# A nanobody at the surface of ClpS

Target, the Clp protease adaptor ClpS from an Acidobacteriota bacterium: MTQTITRKEREDRSLEEKAPLFNVVLLNDDDHSYDYVIEMLQKIFCFSWQQAYDHAVEVDFTGRTILITCGLEEAQFARDQVHSYGVDHRIPHCRGSMSAIIEPAEPSAS

Starting nanobody: QVQLVESGGGSVQPGGSLRLSCVVSGYTLSNLRVGWFRQVPGKGLEWVSGIFPSSGGTYYADSVKGRFTISQDNAKNTVYLQMNSLKPEDTAMYYCAAKPSDGYTLSRYYYWGKGTQVTVSS

In silico complex, binder last:
């Protein structure tokens, strides 16, 4: 339990940032193992094993999973890291990395 | 080879219930992950619910949680979607879809039914 950021600090930061936000979305395929996805997500996003596993299940079940929501520059960097992670050597027909896309996040204001 | 046939669609008033069936042939249900998707004309496909074959674990989109229940009957090779407390926004063509499950590898949904229409209106 090492998180020290308070709810107020997160609210203040959110109110000050009016720039558009983007989702980094991992897309399903049939060329990668659960172990690959978990390892990749832990390395790129510093997710816990449980967070990475939950994402793997979601992408496998629904076809996609939102990994992070952030500014455009950070989203492009994250997408590029996914695209450069490499092949899953456990899967003989795997030819490369998984695919990620960037999409505008829905604003929550109404 | 593998065929999915949906049935049980129809018209109901808001608050009503329907039970959809997806009969699978040409493959053993215990080796498939089955999910329900829906599509409103002019919109993309929306995942609704899914079931793991081995654990029986069930999953739902937030929009249907508490109202829809997915289940399966391996003896009949059939997956069901019980839809309660139906709303006009649930109006859509409902598809069942399936993919092989080895428990280890991600996979796309390769097998799709032709769909069954659900219409909720007063």

The site combined ClpS loop residues (the acidic N28 to S33 stretch, I91 and M98) with the helical residues Y34, V37, A56, D60, F61 and T62. Numbering is sequential along each chain, not by an antibody scheme. Every structure and outcome here is a computational prediction, and none comes from an assay.

At the start, the nanobody's CDR3 lay along the acidic loop, with L106 against target Y34, V37 and D60. Binder R33 and K99 formed salt bridges with target D60, while binder R33, F52, Y59 and Y109 gathered around target F61. Framework W47 rested on target T62. Each trial mutated the running best and was compared with it.

## CDR3 and the helical face

Trial 1, Y59F+G103P+L106I+Y110R, was superior to the start by the score. Binder I106 kept the leucine's contacts, including its backbone hydrogen bond with target H32, and also reached target A56 and V59. Binder R110 traded the tyrosine's interactions with target D30 for a salt bridge with D31, a natural pairing on an acidic loop. In CDR2, F59 stayed against target F61, while the new proline grazed target Y34 and may have stiffened CDR3. Binder S107 lost its bonds to target D29 and D60. No mutation could be credited alone, and all four were carried forward.

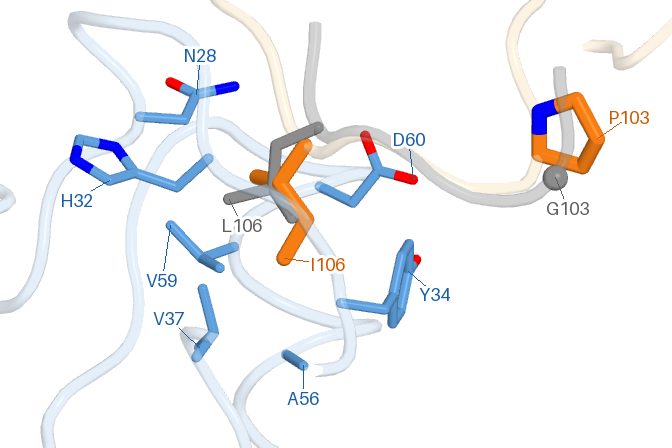
L106I and G103P near target H32, Y34, V37 and D60, with old side chains gray, new ones orange and target residues blue. These views use one predicted model apiece and draw its polar contacts as dashes; the discussion ignores those that don't recur across predictions.

Trial 2, Y104Q+T105L+I106N+S107Y, was far inferior by the score, and the complex could not be modelled reliably. This CDR3 stretch had made backbone hydrogen bonds with target Y34, H32 and N28. Placing a polar asparagine where isoleucine had met target Y34 and V37 was one plausible cost.

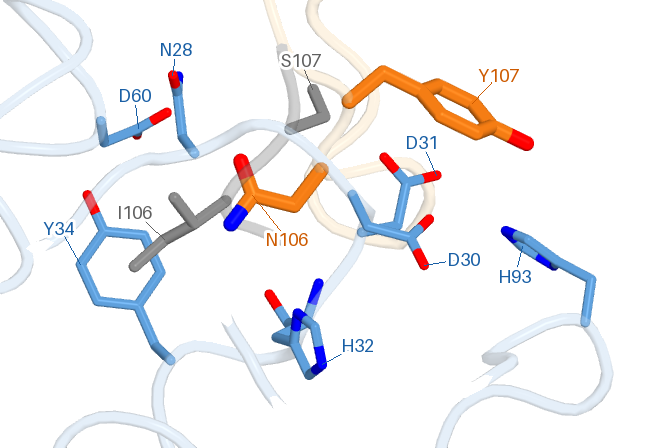
I106N and S107Y, overlaid on the earlier pose, near target N28, H32, Y34 and D60.

In trial 3, F52N+F59Y+S101G+R108G scored far below the running best, with no trustworthy binding geometry. Binder F52 had lain against target F61 and binder R108 against target D29, while S101 had made no lasting contact. Losing an aromatic ring and adding flexible glycines to CDR3 could both have mattered.

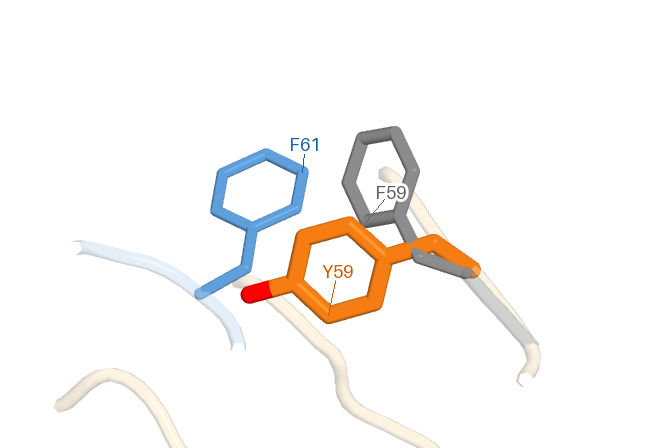
F59Y, overlaid on the earlier pose, beside target F61.

F59Y+P103I+Y104R+S107T, trial 4, was also far inferior, though it kept a defined pose. Binder Y59 still met target F61, R104 retained the backbone bond to target Y34, and T107 bonded through its backbone to target D60 as well as N28. However, I103 lost the proline's light touch on the target, binder T105 and R110 let go of target D31, and binder R108 lost its bond to target N28. The loop seemed to have loosened beyond the mutated positions.

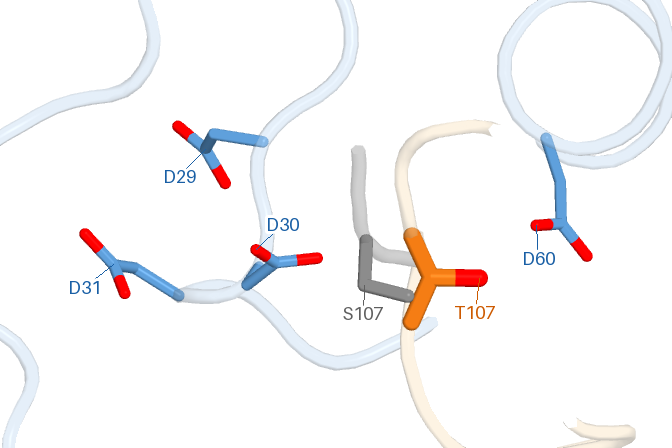
S107T near target D29, D30, D31 and D60.

By the score, trial 5, F59Y+S107M+R108G, was far inferior, and its placement on ClpS was uncertain. Tyrosine 59 had already appeared in the start, so suspicion fell on CDR3. Binder S107 and R108 had both bonded to target N28 through their backbones, an arrangement that a long methionine beside a glycine may have disturbed.

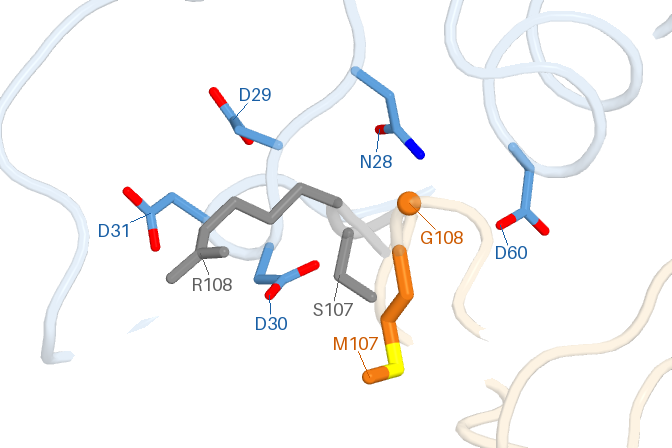
S107M and R108G near target N28, D29, D30 and D60.

Trial 6 introduced F59I+I106Y and came out far inferior, without a credible docked structure. The nanobody gave up a ring beside target F61 and gained one where I106 had fitted against target Y34, V37 and A56. A tyrosine may have been too bulky for that space.

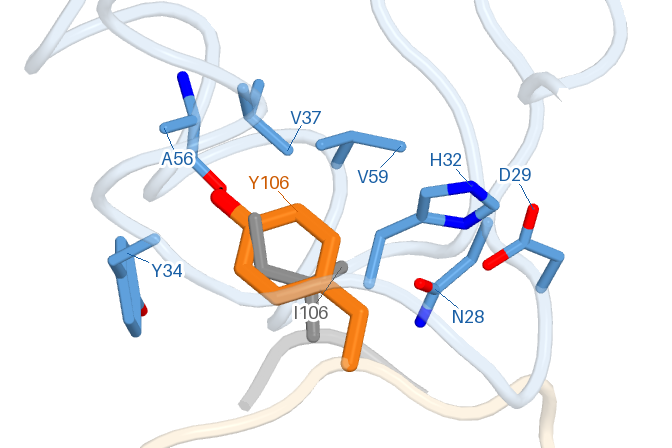
I106Y near target H32, Y34, V37 and A56.

The score placed trial 7, F52L+T105A+S107Y, far below the running best, and no dependable pose emerged. It removed the binder's F52 ring from target F61 and trimmed T105, which had touched target D31. It also put a large ring on binder 107, whose backbone had lain close enough to bond with target N28.

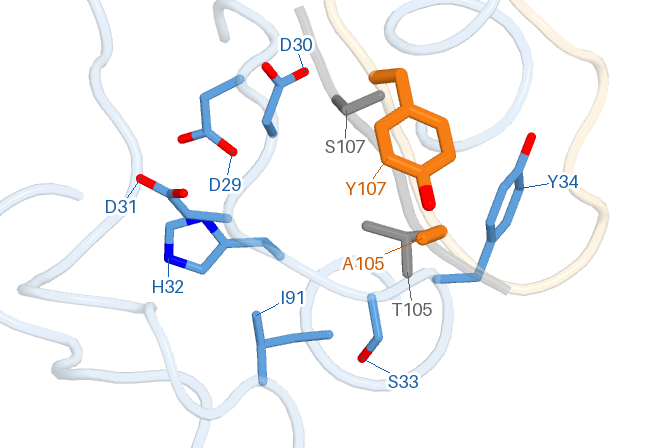
S107Y and T105A near target D29 to Y34.

## The acidic loop and the rim of target F61

Trial 8, R33L+T105S+S107F, proved far inferior by the score, leaving the interface unresolved. Leucine could not replace the salt bridge from binder R33 to target D60, and serine lacked the methyl group of T105, which had lain beside target D31. Phenylalanine at binder 107 may also have crowded the acidic loop.

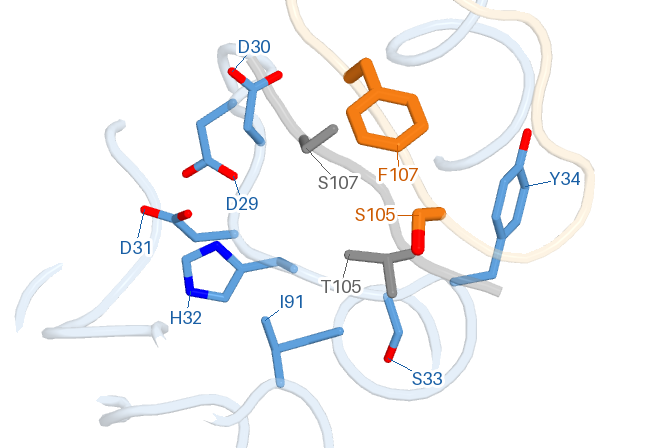
S107F and T105S near target D29 to Y34.

Trial 9, R33I+F59Y+R108S, was superior by the score and became the running best. In CDR1, I33 exchanged the salt bridge with target D60 for a nonpolar contact with F61, which binder Y59 also continued to touch. That bridge was therefore dispensable here, with binder K99 still in place. Binder S108 left target N28 and D29 and bonded to D30 through both backbone and side chain, a short hydroxyl being a good donor to a carboxylate. Binder T105 shifted from target D31 to S33, and I106 gained target D29 and H32 while losing A56. The improvement belonged to the combination.

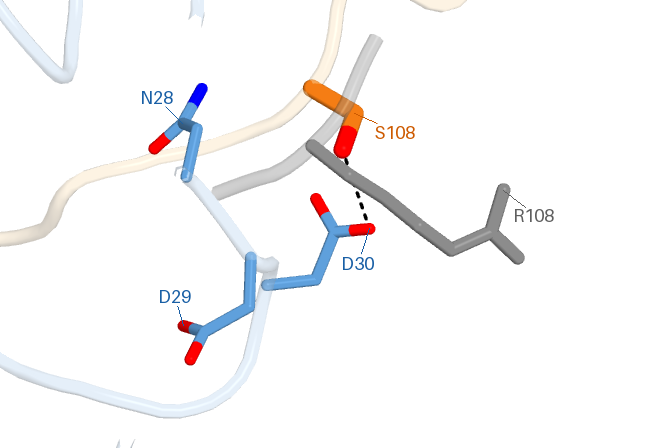
R108S near target N28, D29 and D30.

With K99Q+S108F, trial 10 was far inferior and yielded no reliable complex. Binder K99 had made a salt bridge with target D60 and a hydrogen bond to its backbone, and glutamine lacked the charge. Phenylalanine, in turn, had no hydroxyl for target D30. Either loss could have accounted for the result.

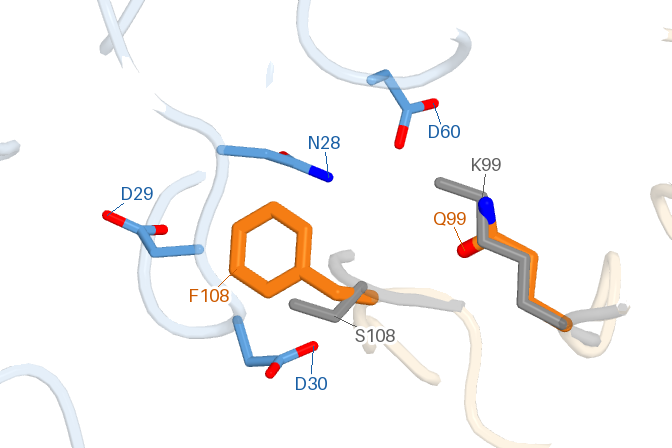
S108F and K99Q, overlaid on the earlier pose, near target D30 and D60.

Trial 11, F52Y+Y104F, was about level with the running best by the score and was not kept. Binder Y52 lay against target F61 as the phenylalanine had, and F104 preserved the backbone bond with target Y34. Both rings remained, and neither hydroxyl appeared to matter much.

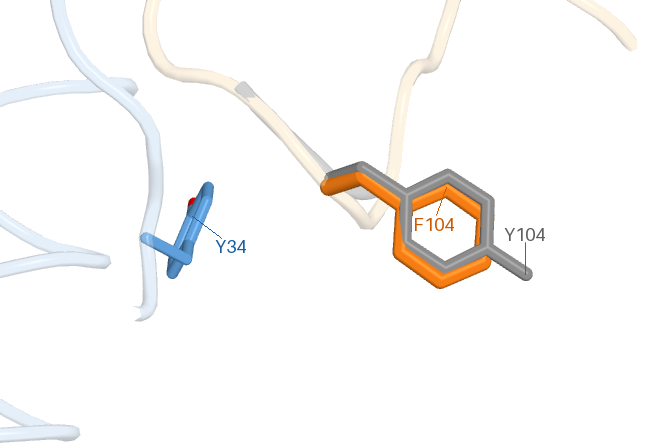
Y104F beside target Y34.

T105I+S108G+Y109D made trial 12 far inferior by the score, with no convincing pose. Isoleucine replaced a polar residue beside target S33, and glycine removed the hydroxyl that had bonded to target D30. Binder Y109 had lain against target F61 and bonded to its backbone. Aspartate offered no ring and brought negative charge toward an already acidic surface.

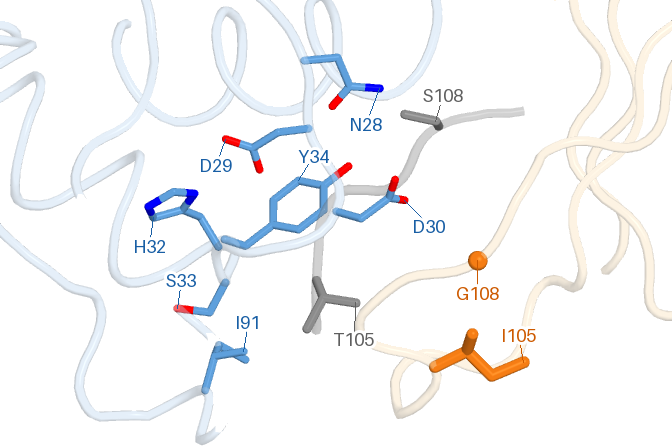
T105I and S108G, overlaid on the earlier pose, near target D30, S33 and Y34.

Trial 13, K99Y+P103F+I106L+S107K, scored far lower, and its docking remained uncertain. It removed the binder's charge beside target D60 and the proline near target Y34, and reshaped residue 106, which by then touched target D29, H32, Y34, V37, D60 and M98. Lysine at binder 107, whose backbone had bonded to target N28 and D60, did not rescue the design despite its complementary charge.

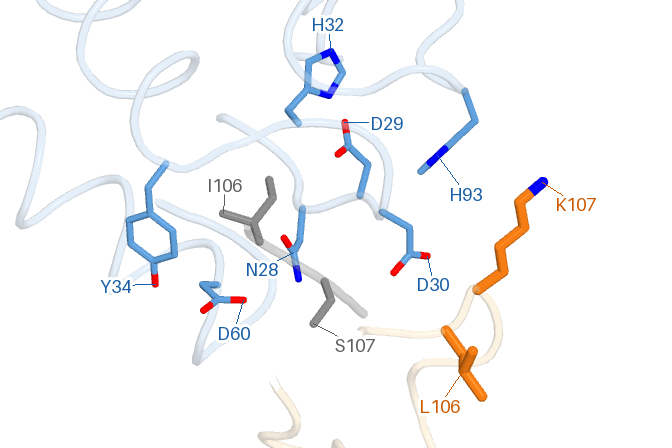
I106L and S107K, overlaid on the earlier pose, near target N28, H32, Y34 and D60.

In trial 14, P103I+S107E+S108R was far inferior despite a well-defined interface. Binder I103 still brushed target Y34, E107 kept the backbone bonds to target N28 and D60, and R108 replaced the hydroxyl bond to target D30 with a salt bridge. These contacts did not explain the drop. A glutamate among the target's aspartates may have been unfavorable, as may the loss of proline.

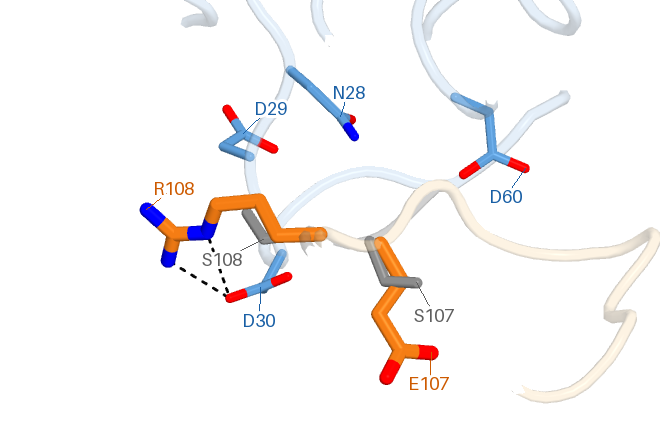
S107E and S108R near target N28, D29, D30 and D60.

Trial 15, Y59G+S108T, was superior by the score, and both mutations were carried forward. Binder T108 kept the serine's hydrogen bonds to target D30 and also nestled against N28, D29 and D30, plausibly helped by its extra methyl group. Binder G59 no longer reached target F61, so that ring was not required in this setting. Whether removing it helped or was merely tolerated remained open.

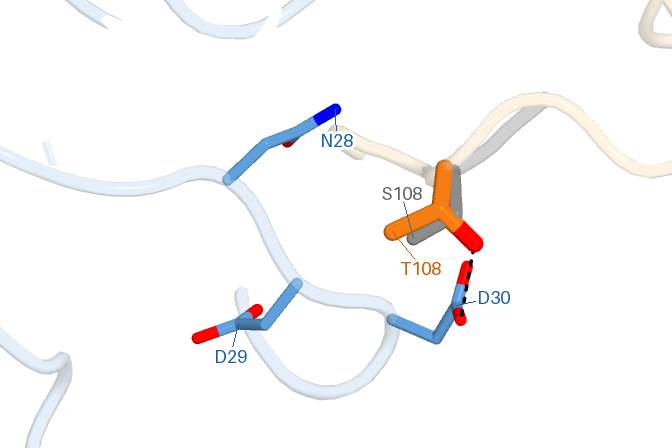
S108T near target N28, D29 and D30.

## CDR3 positions 103 to 109 and target F61

Trial 16, I106L+Y109D, was far inferior to the running best and could not be placed on ClpS with confidence. Leucine altered the branching of binder 106 against target H32, Y34 and V37, but it had sat there in the start. The likelier cause was aspartate replacing the tyrosine that held target F61.

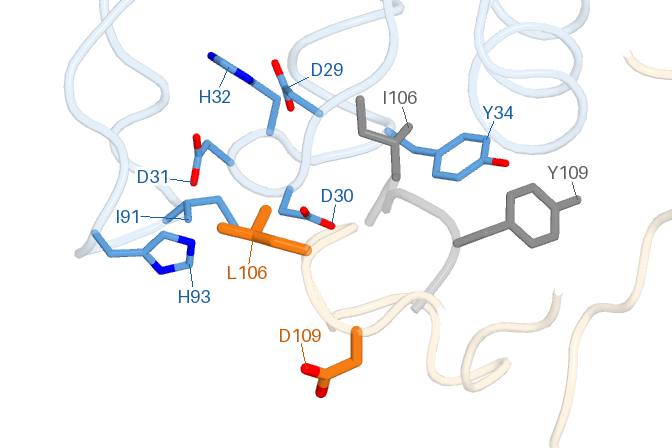
I106L and Y109D, overlaid on the earlier pose, near target D29, H32 and Y34.

By the score, F52L+P103L+Y109V in trial 17 was far inferior, with no settled binding mode. Binder F52 and Y109 had both flanked target F61, and their aliphatic replacements were smaller, with valine unable to make the tyrosine's hydrogen bond. Losing the proline near target Y34 may have added to the cost.

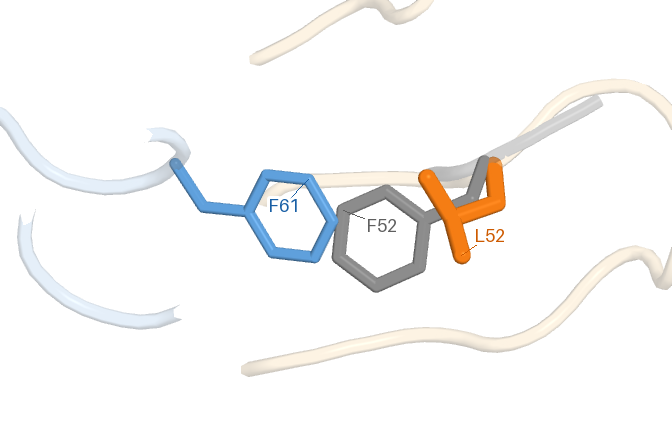
F52L, overlaid on the earlier pose, beside target F61.

Trial 18, P103K+Y109Q, also scored far lower and lacked a reliable pose. Glutamine could in principle donate a hydrogen bond to the backbone of target F61, but it had neither the tyrosine's reach nor its flat face. Lysine also removed the proline's backbone constraint near target Y34, so the effects could not be separated.

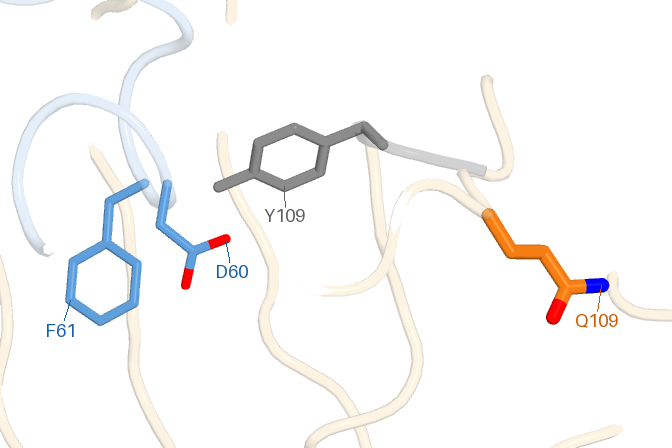
Y109Q, overlaid on the earlier pose, near target D60 and F61.

P103Y+S107F+Y109W, trial 19, was far inferior by the score, its geometry again uncertain. Tryptophan kept an aromatic group at binder 109, beside target F61, but changed its size and donor position. Rings also replaced the proline near target Y34 and the serine by target N28 and D60, and may have overfilled the interface.

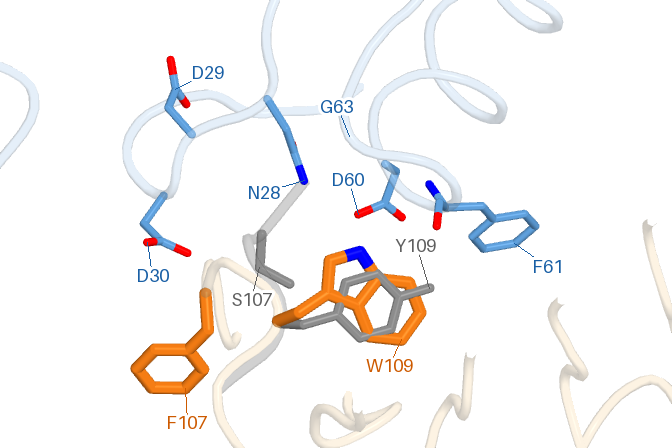
S107F and Y109W, overlaid on the earlier pose, near target N28, D60 and F61.

## The whole interface

The overall best came from trial 15. It differed from the start by R33I+Y59G+G103P+L106I+R108T+Y110R, was far superior to it by the score, and had a confidently predicted interface.

Final nanobody: QVQLVESGGGSVQPGGSLRLSCVVSGYTLSNLIVGWFRQVPGKGLEWVSGIFPSSGGTGYADSVKGRFTISQDNAKNTVYLQMNSLKPEDTAMYYCAAKPSDPYTISTYRYWGKGTQVTVSS

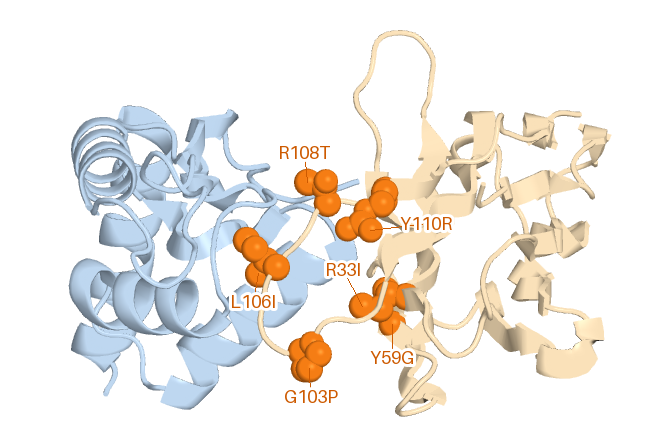
The final complex, with the target pale blue, the binder pale orange and side chains that differ from the start as orange spheres.

The predictions favored a CDR3 whose backbone followed the target loop, with binder 104, 106, 107 and 108 bonding to target Y34, H32, N28 and D60, and D30, respectively. They favored a compact hydrophobic residue at binder 106, isoleucine in the best design, against target Y34, V37 and M98. Small hydroxyl-bearing residues suited its neighbors: threonine at 105 by target S33, serine at 107, and threonine at 108 bonding to target D30.

On the helical side, the favored arrangement paired target D60 with binder K99 and surrounded target F61 with binder I33, a phenylalanine or tyrosine at 52, and Y109. Framework W47 bonded to the backbone of target F61 and covered T62. Binder 104 accepted either phenylalanine or tyrosine, 59 needed no side chain, and the early salt bridge from R110 was absent from the final interface.

The predictions argued against enlarging binder S107, putting a polar or aromatic residue at 106, using glycine or phenylalanine at 108, removing the ring at 52, or replacing K99, P103 or Y109. Acidic side chains facing this acidic site were also disfavored. Because every trial combined mutations, these preferences remained inferences from recurring patterns.